A nanobody against Thorarchaeota profilin

The target is profilin from a Thorarchaeota archaeon: MESAIDNAWKALYFNNSKFQAFAVSAGSKIIWQTSNWNLVNGIEEIDHSMRSGADISLDGTEYGTVIREKHRYAGTAPDGKGHLLMAQIVGDTWVIAWVEESAIPALALVDLEMAAIGLKGAV

The starting binder is a nanobody of 113 residues: DVQLVESGGGLVQPGGSLRLSCAASESIASIYAMAWYRQGPGEQRELVAVIFIDDSSVYADSVKGRFTISRDNAKNMVYLLMSNLRPEDTAVYYCNRRDGGPWGQGTQVTVSS

A model of the two together, with the target as the first chain:
Amino acid sequence: MESAIDNAWKALYFNNSKFQAFAVSAGSKIIWQTSNWNLVNGIEEIDHSMRSGADISLDGTEYGTVIREKHRYAGTAPDGKGHLLMAQIVGDTWVIAWVEESAIPALALVDLEMAAIGLKGAV
Amino acid sequence: DVQLVESGGGLVQPGGSLRLSCAASESIASIYAMAWYRQGPGEQRELVAVIFIDDSSVYADSVKGRFTISRDNAKNMVYLLMSNLRPEDTAVYYCNRRDGGPWGQGTQVTVSS
């Protein structure tokens, strides 16, 4: 499981180096995260915001919703603080990623969705 | 900025092998990902291989199974071992950080029939 997630992250980064951080969650728990990103204390609020439809707040940054659908999300932070992306793997499991400000959120989200598809059956 | 000098290119017959070297001007040990790229005649530069800080690697489909990226942090070197070379591998090869940086002059690899 962790080896498959690490491989998916490296393939994603290989294809698009604007991805800077990556994680996998199940409900309000973090299963895996890159060493440069600690979502453990923020994931419960992220999970709640996804259920309620509220804008996501993480580490003092509020991400304005650009895309919110049943299976995917993109939000943009102010002041060049990048974009938060989420894509559903299966059930309550999700990939969560951060991309730098120069990324186009909708295009990066497609790349993230491909990574989520690749993780089906592994999580 | 890290300066990078590529070497080891040359003329080789199809099926042959070459090892490319990339000498870095400073430590690469803390760089998250180093990469090899190539640019064929009239083509855009394309990513060939990446080596990560944990020594794992990822390859473009066109070279998987034939090319091996490696590094030696003590010598500040990145290598690309190319085997079973094909005419379509003809290109100028460059190394760089995966997240960008100044390009070196590259090293020419020519696979001729």

The site combines helical target residues D6, W9, K10, Y13 and F14 with Q20 on a strand and S17, T34, S35 and N36 in loops. It offers aromatic rings, two charges and several polar groups. The nanobody meets it with all three CDR loops and framework residue L47, which rests against target F14. Numbering is sequential along each chain and follows no antibody scheme.

Every structure and binding effect described here is computed, and none is measured. Each trial edits the template, meaning the best design so far, and is judged against it.

1. Y32F+A33V changes two neighbors in CDR1. Binder Y32 hydrogen-bonds to target W9 and leans on Y13, while binder A33 only grazes Y13. The binder bearing both edits is predicted to stick to the target far worse than the template. No reliable arrangement of the complex emerges, so there are no new contacts to read. The lost hydroxyl, the added methyl groups or both could be responsible.

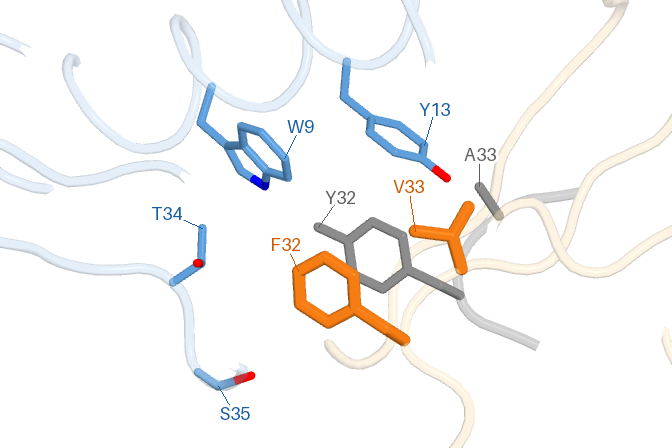
Y32F+A33V near target W9, Y13, T34 and S35, with old side chains in gray, new ones in orange and target residues in blue. Throughout, dashed lines are the polar contacts of just the one model drawn; the description keeps to bonds found in a majority of the models.

2. F52D+Y59W alters CDR2, where binder F52 packs against target K10 and Y13, and binder Y59 lies at the fringe of target F14. The pair is expected to weaken the interaction greatly, and the binder's placement becomes uncertain. A small, charged aspartate is a plausible culprit where a ring covered nonpolar surface, but its effect cannot be separated from that of the tryptophan.

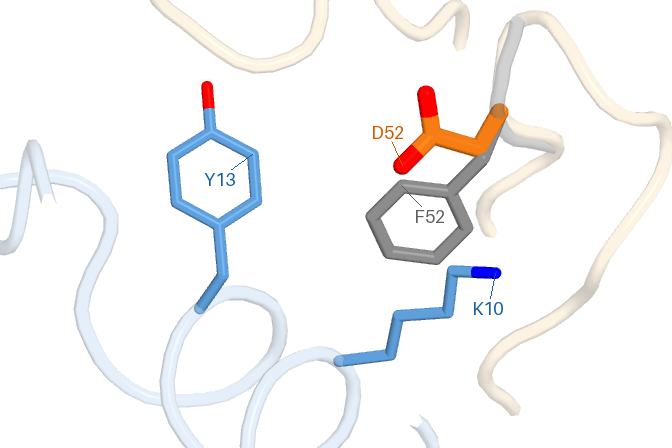
F52D beside target K10 and Y13, with the variant laid onto the template's pose.

3. Y32F+Y59I removes the hydroxyl from binder Y32, the partner of target W9 and Y13, and replaces Y59, which just reaches target F14. In predicted binding, the pair makes the binder superior to the template. F32 packs against both W9 and Y13, and I59 remains marginal to F14. Nonpolar contact with the tryptophan may suit position 32 better than a hydrogen bond, although either edit could supply the gain. Both are carried forward.

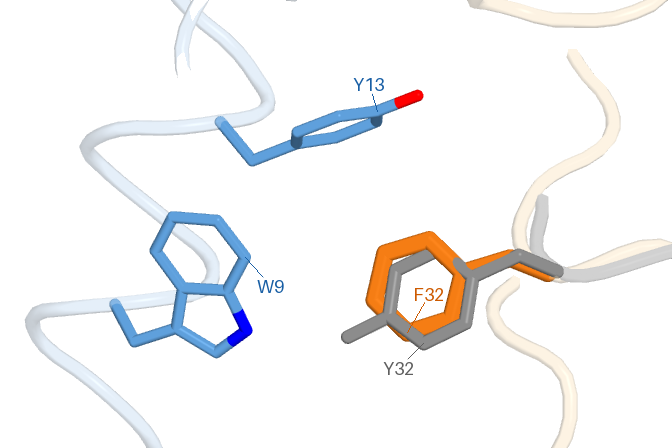
Y32F beside target W9 and Y13.

4. A33V enlarges binder A33, whose methyl group sits against target Y13 in the current template. In models of the complex, this variant binds far less favorably and finds no dependable position. Valine is therefore costly by itself in this setting, and may also account for trial 1. Its branching could disturb the local fit, but the contacts do not reveal the cause.

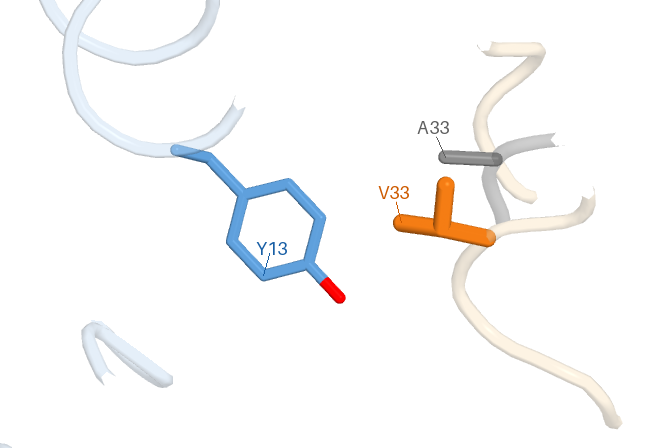
A33V beside target Y13.

5. V50Q+F52S+I59L edits three CDR2 residues. Binder V50 rests on target F14, F52 covers target K10 and Y13, and I59 brushes F14. The computed binding outlook is strongly negative, with no trustworthy model of the bound state. Two nonpolar contact residues become polar at once, which probably leaves the target's rings poorly covered. The blame cannot be divided among the three edits.

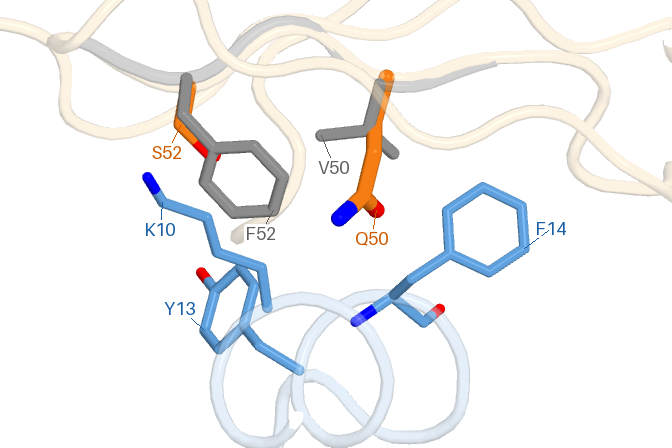
V50Q+F52S near target K10, Y13 and F14, with the variant laid onto the template's pose.

6. S56G removes the side chain of binder S56, which hydrogen-bonds to target K10. The predicted verdict on binding is an improvement, and the edit joins the template. G56 hardly reaches K10, and a backbone hydrogen bond between binder R98 and target S17 also disappears. These losses do not explain the gain. Glycine allows backbone angles that other residues find costly, so it may let CDR2 settle more comfortably.

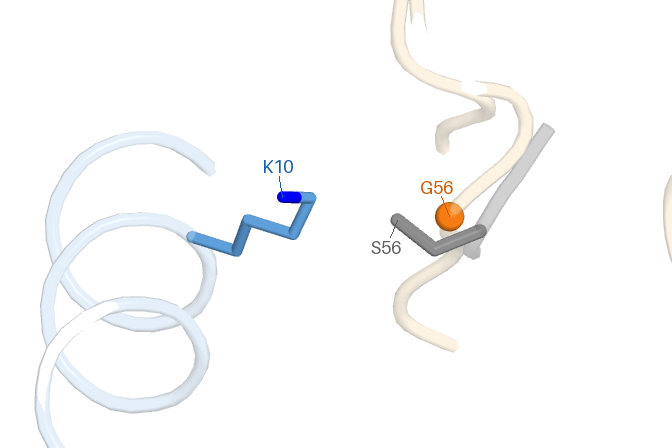
S56G beside target K10.

7. A33I+S57A+R98G touches all three loops. Binder A33 contacts target Y13, and S57 has no lasting partner on the target. Binder R98 lies against target Y13 and S17 and hydrogen-bonds to the backbone of F14. The binder bearing these edits is predicted to stick better than the template, and all three are kept. I33 packs on Y13, A57 stays out of contact, and the backbone of G98 hydrogen-bonds to target Y13 and Q20. The interface also rearranges: binder F32 leaves Y13 and gains target T34 and N36, while binder V50 gains Y13. Removing the long arginine may allow a new seating in which isoleucine fits, although valine was unfavorable at 33 in the earlier setting. No edit can be credited individually.

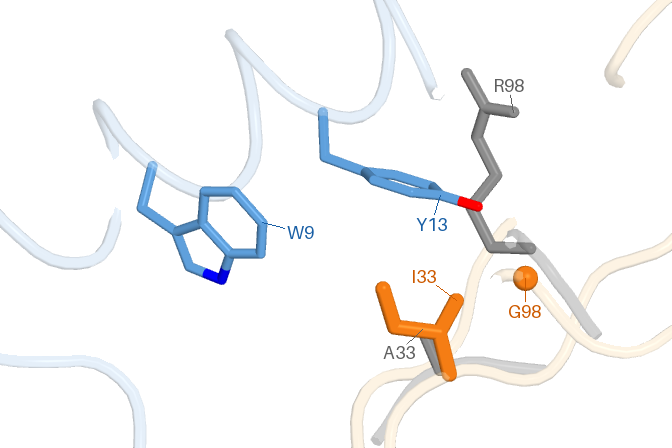
R98G+A33I near target W9 and Y13, with the old binder laid onto the new pose.

8. F52S acts on binder F52, whose ring now spans target W9, K10 and Y13. This single edit is expected to weaken the interaction severely, and no convincing complex forms in the models. Serine is too short and polar to replace a ring lying against two aromatics and a lysine. The result suggests that the ring is an anchor, and that its loss also contributed to trials 2 and 5.

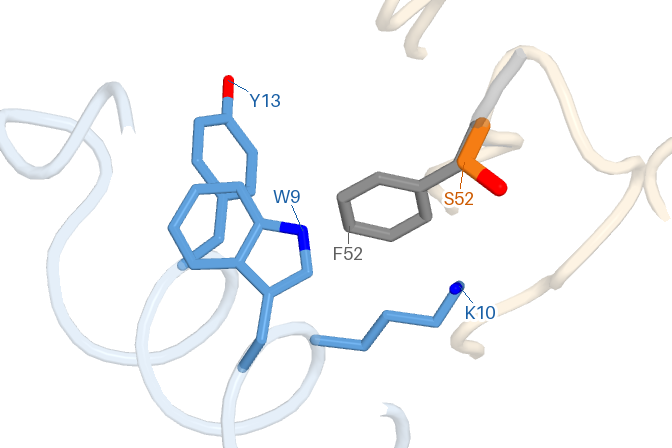
F52S near target W9, K10 and Y13, with the variant laid onto the template's pose.

9. F32L substitutes an aliphatic side chain for binder F32, which packs against target W9, T34 and N36. In predicted binding, the edit makes the binder far inferior to the template. L32 retains only the contact with N36. Nonpolar character alone seems insufficient here, and the reach and flat face of phenylalanine are probably what bridge the helix tryptophan and the target's loop.

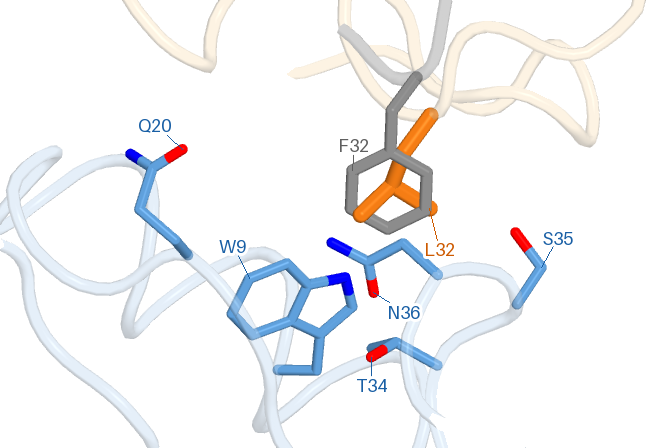
F32L among target W9, Q20, T34, S35 and N36.

10. F32Q+F52W replaces two binder rings, F32 against target W9, T34 and N36, and F52 against target W9, K10 and Y13. In models of the complex, the variant binds much less favorably than the template. Q32 trades the ring's packing for a hydrogen bond to target S35, while W52 keeps K10 and Y13. Neither packs on W9, a likely source of the penalty. Tryptophan at 52 is not tested alone, so its own effect stays open.

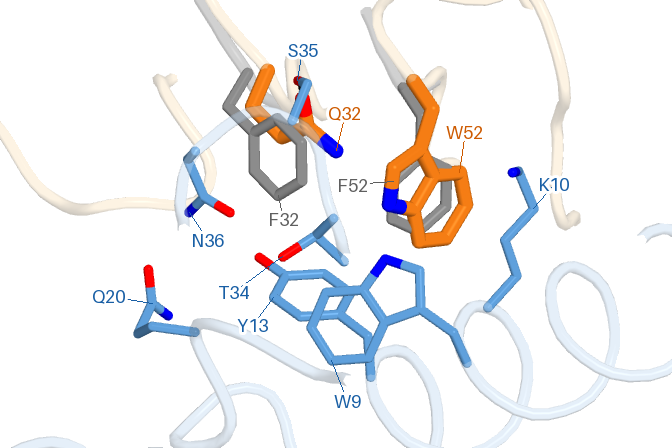
F32Q+F52W near target W9, K10, Y13 and the T34 to N36 loop.

11. G98K puts a long, positive side chain on binder G98, whose backbone hydrogen-bonds to target Y13 and Q20. The computed binding outlook is sharply negative. K98 packs against Y13 and Q20, hydrogen-bonds to the backbone of target S17 and forms a salt bridge with target E100, but glycine's backbone bonds are gone. The side chain probably holds CDR3 away from its close approach, and the new contacts do not appear to repay that cost.

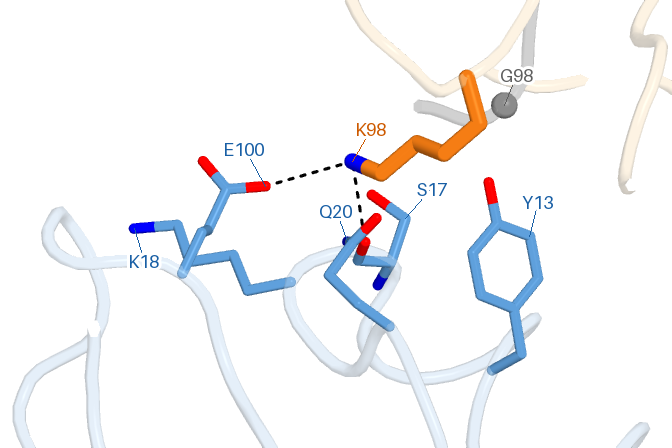
G98K among target Y13, S17, K18, Q20 and E100.

12. D54T+I59V+G98S edits CDR2 and CDR3. Binder D54 forms a salt bridge with target K10 while sitting near the like charge of target D6. Binder I59 skims target F14, and G98 bonds through its backbone to target Y13 and Q20. The predicted verdict is much worse binding, with the binder's position unresolved. Threonine removes any repulsion from D6 but forfeits the salt bridge, and even serine may crowd position 98. These effects cannot be told apart.

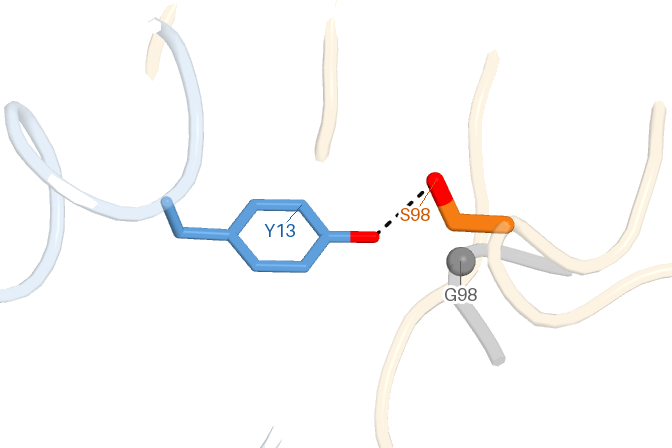
G98S beside target Y13.

13. G56W+G98N+D99L gives side chains to two glycines and makes an acidic position nonpolar. Binder G56 and D99 only graze target K10 and Q20, respectively, while G98 hydrogen-bonds to target Y13 and Q20. The binder bearing this trio is predicted to stick far worse than the template, and it has no well-defined docking. Both glycines may be valued for their small size or backbone freedom, although D99L could contribute too.

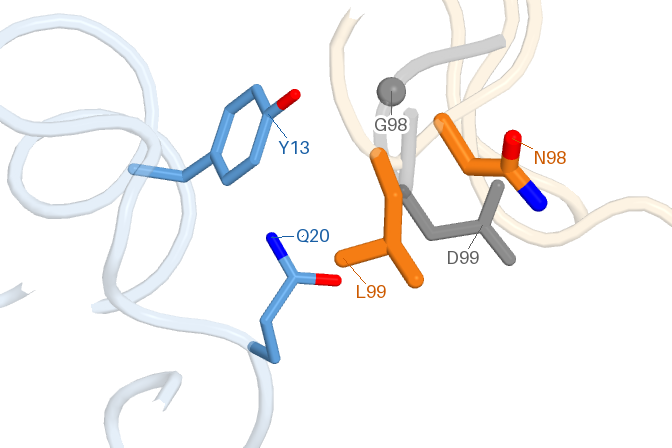
G98N+D99L near target Y13 and Q20, with the variant laid onto the template's pose.

14. F32G+I33T+V50I changes three nonpolar contacts: binder F32 with target W9, T34 and N36, I33 with target Y13, and V50 with Y13 and F14. The combination is expected to weaken the interaction greatly, and the models give no credible complex. Since even leucine serves poorly at 32, deleting that side chain is a likely cause. Little can be concluded about threonine at 33 or isoleucine at 50.

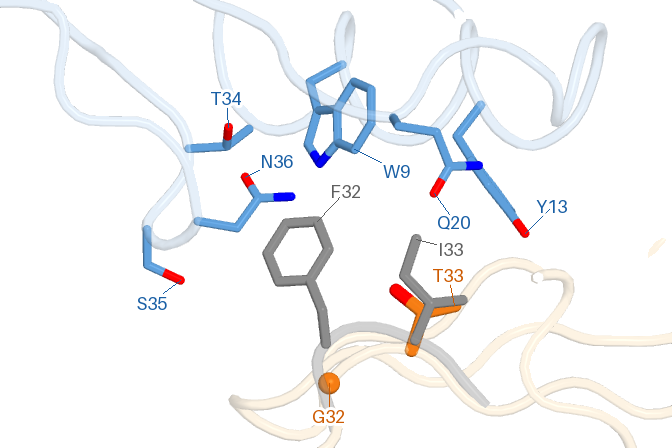
F32G+I33T near target W9, Y13 and the T34 to N36 loop, with the variant laid onto the template's pose.

15. V58Q brings an amide to binder position 58, where valine packs against target K10 and F14. In predicted binding, the edit leaves the binder far inferior to the template. Q58 touches the same two residues, so the identity of its partners does not explain the drop. A flexible, polar side chain probably pays to shed water beside the phenyl ring, and it gains no hydrogen bond to the target in return.

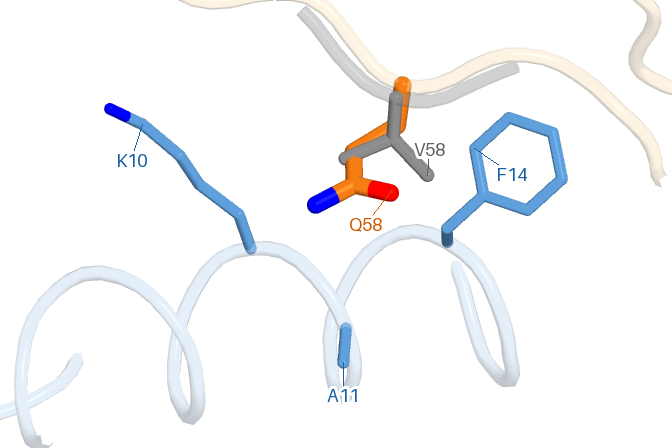
V58Q beside target K10, A11 and F14.

16. F52H+I53T+D54S rewrites a stretch of CDR2. Binder F52 covers target W9, K10 and Y13, I53 lightly meets target S35, and D54 pairs with K10 close to target D6. In models of the complex, the variant binds far less favorably and adopts no reliable orientation. Histidine keeps a ring, but a smaller and more polar one, and serine cannot make the salt bridge. Either change could matter, as could I53T.

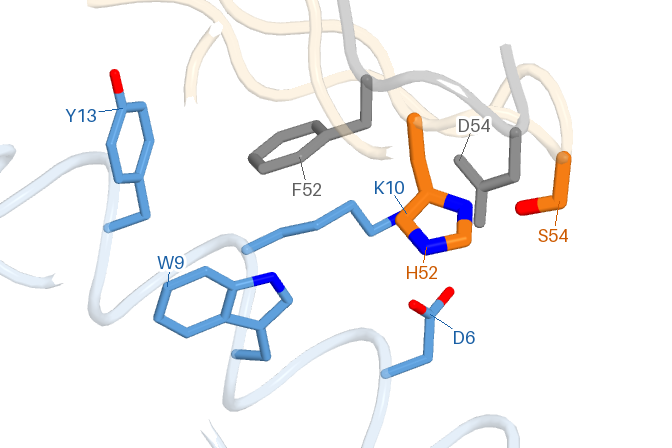
F52H+D54S near target D6, W9, K10 and Y13.

17. F52E places a negative charge where binder F52 lies against target W9, K10 and Y13. The computed binding outlook is strongly negative, and the bound arrangement is left in doubt. Glutamate could in principle pair with K10, but it lacks a broad nonpolar face and adds charge near binder D54 and target D6. As with serine, loss of the ring's packing is the simplest explanation.

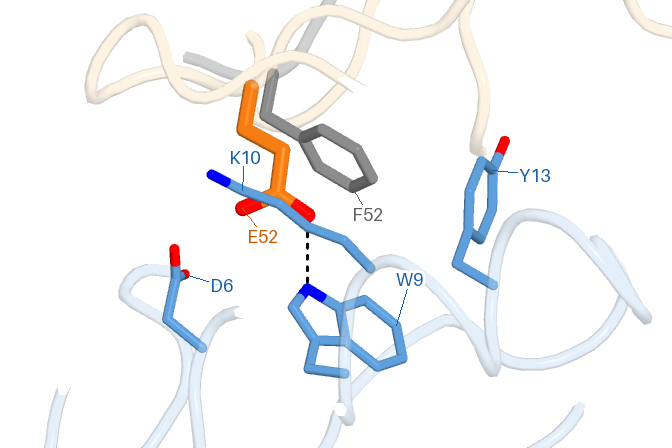
F52E near target D6, W9, K10 and Y13.

18. I33D exchanges binder I33, which rests on target Y13, for aspartate. The predicted verdict is much worse binding, with no secure placement on the target. A carboxylate is costly to remove from water, and a tyrosine ring probably offers it little compensation.

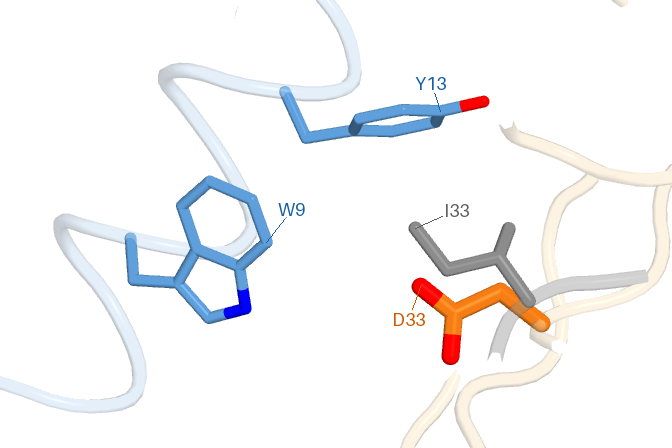
I33D near target W9 and Y13, with the variant laid onto the template's pose.

The best design overall is the template from trial 7, carrying Y32F+A33I+S56G+S57A+Y59I+R98G. It is predicted to bind far better than the starting nanobody, and its interface is modelled with confidence.

Its sequence is: DVQLVESGGGLVQPGGSLRLSCAASESIASIFIMAWYRQGPGEQRELVAVIFIDDGAVIADSVKGRFTISRDNAKNMVYLLMSNLRPEDTAVYYCNRGDGGPWGQGTQVTVSS

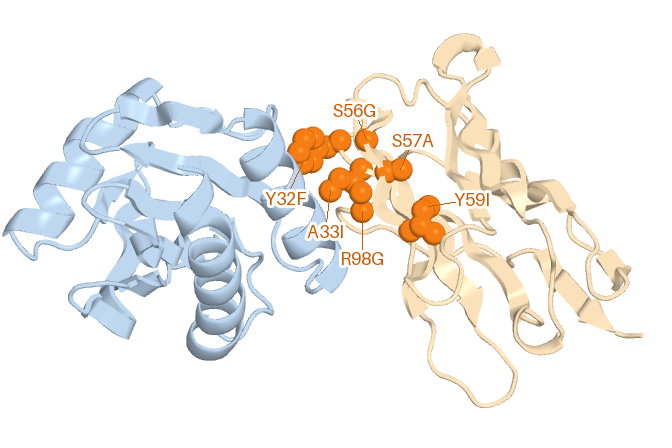
The final complex, with the target in pale blue, the binder in pale orange and side chains that differ from the start as orange spheres.

The predictions favor a binder that covers target W9, Y13 and F14 with well-fitted nonpolar side chains. Phenylalanine is preferred at binder position 32, linking W9 to T34 and N36, and at 52, spanning W9, K10 and Y13. Binder I33 rests on Y13, V50 on Y13 and F14, and V58 on K10 and F14. Framework residues L47 and A60 complete the cover of F14, though neither is varied.

The models also favor glycine at binder 98, where the backbone bonds to target Y13 and Q20, and glycine over serine at 56. Binder D54 retains a salt bridge to target K10 despite nearby D6, but its separate value is untested, as is that of A57 and I59.

The edits to avoid, by these predictions, are leucine at 32, serine or glutamate at 52, aspartate at 33, glutamine at 58 and lysine at 98. Valine at 33 is also unfavorable, at least while R98 is present. On this surface, added polar contacts do not appear to make up for lost ring packing or a less close fit.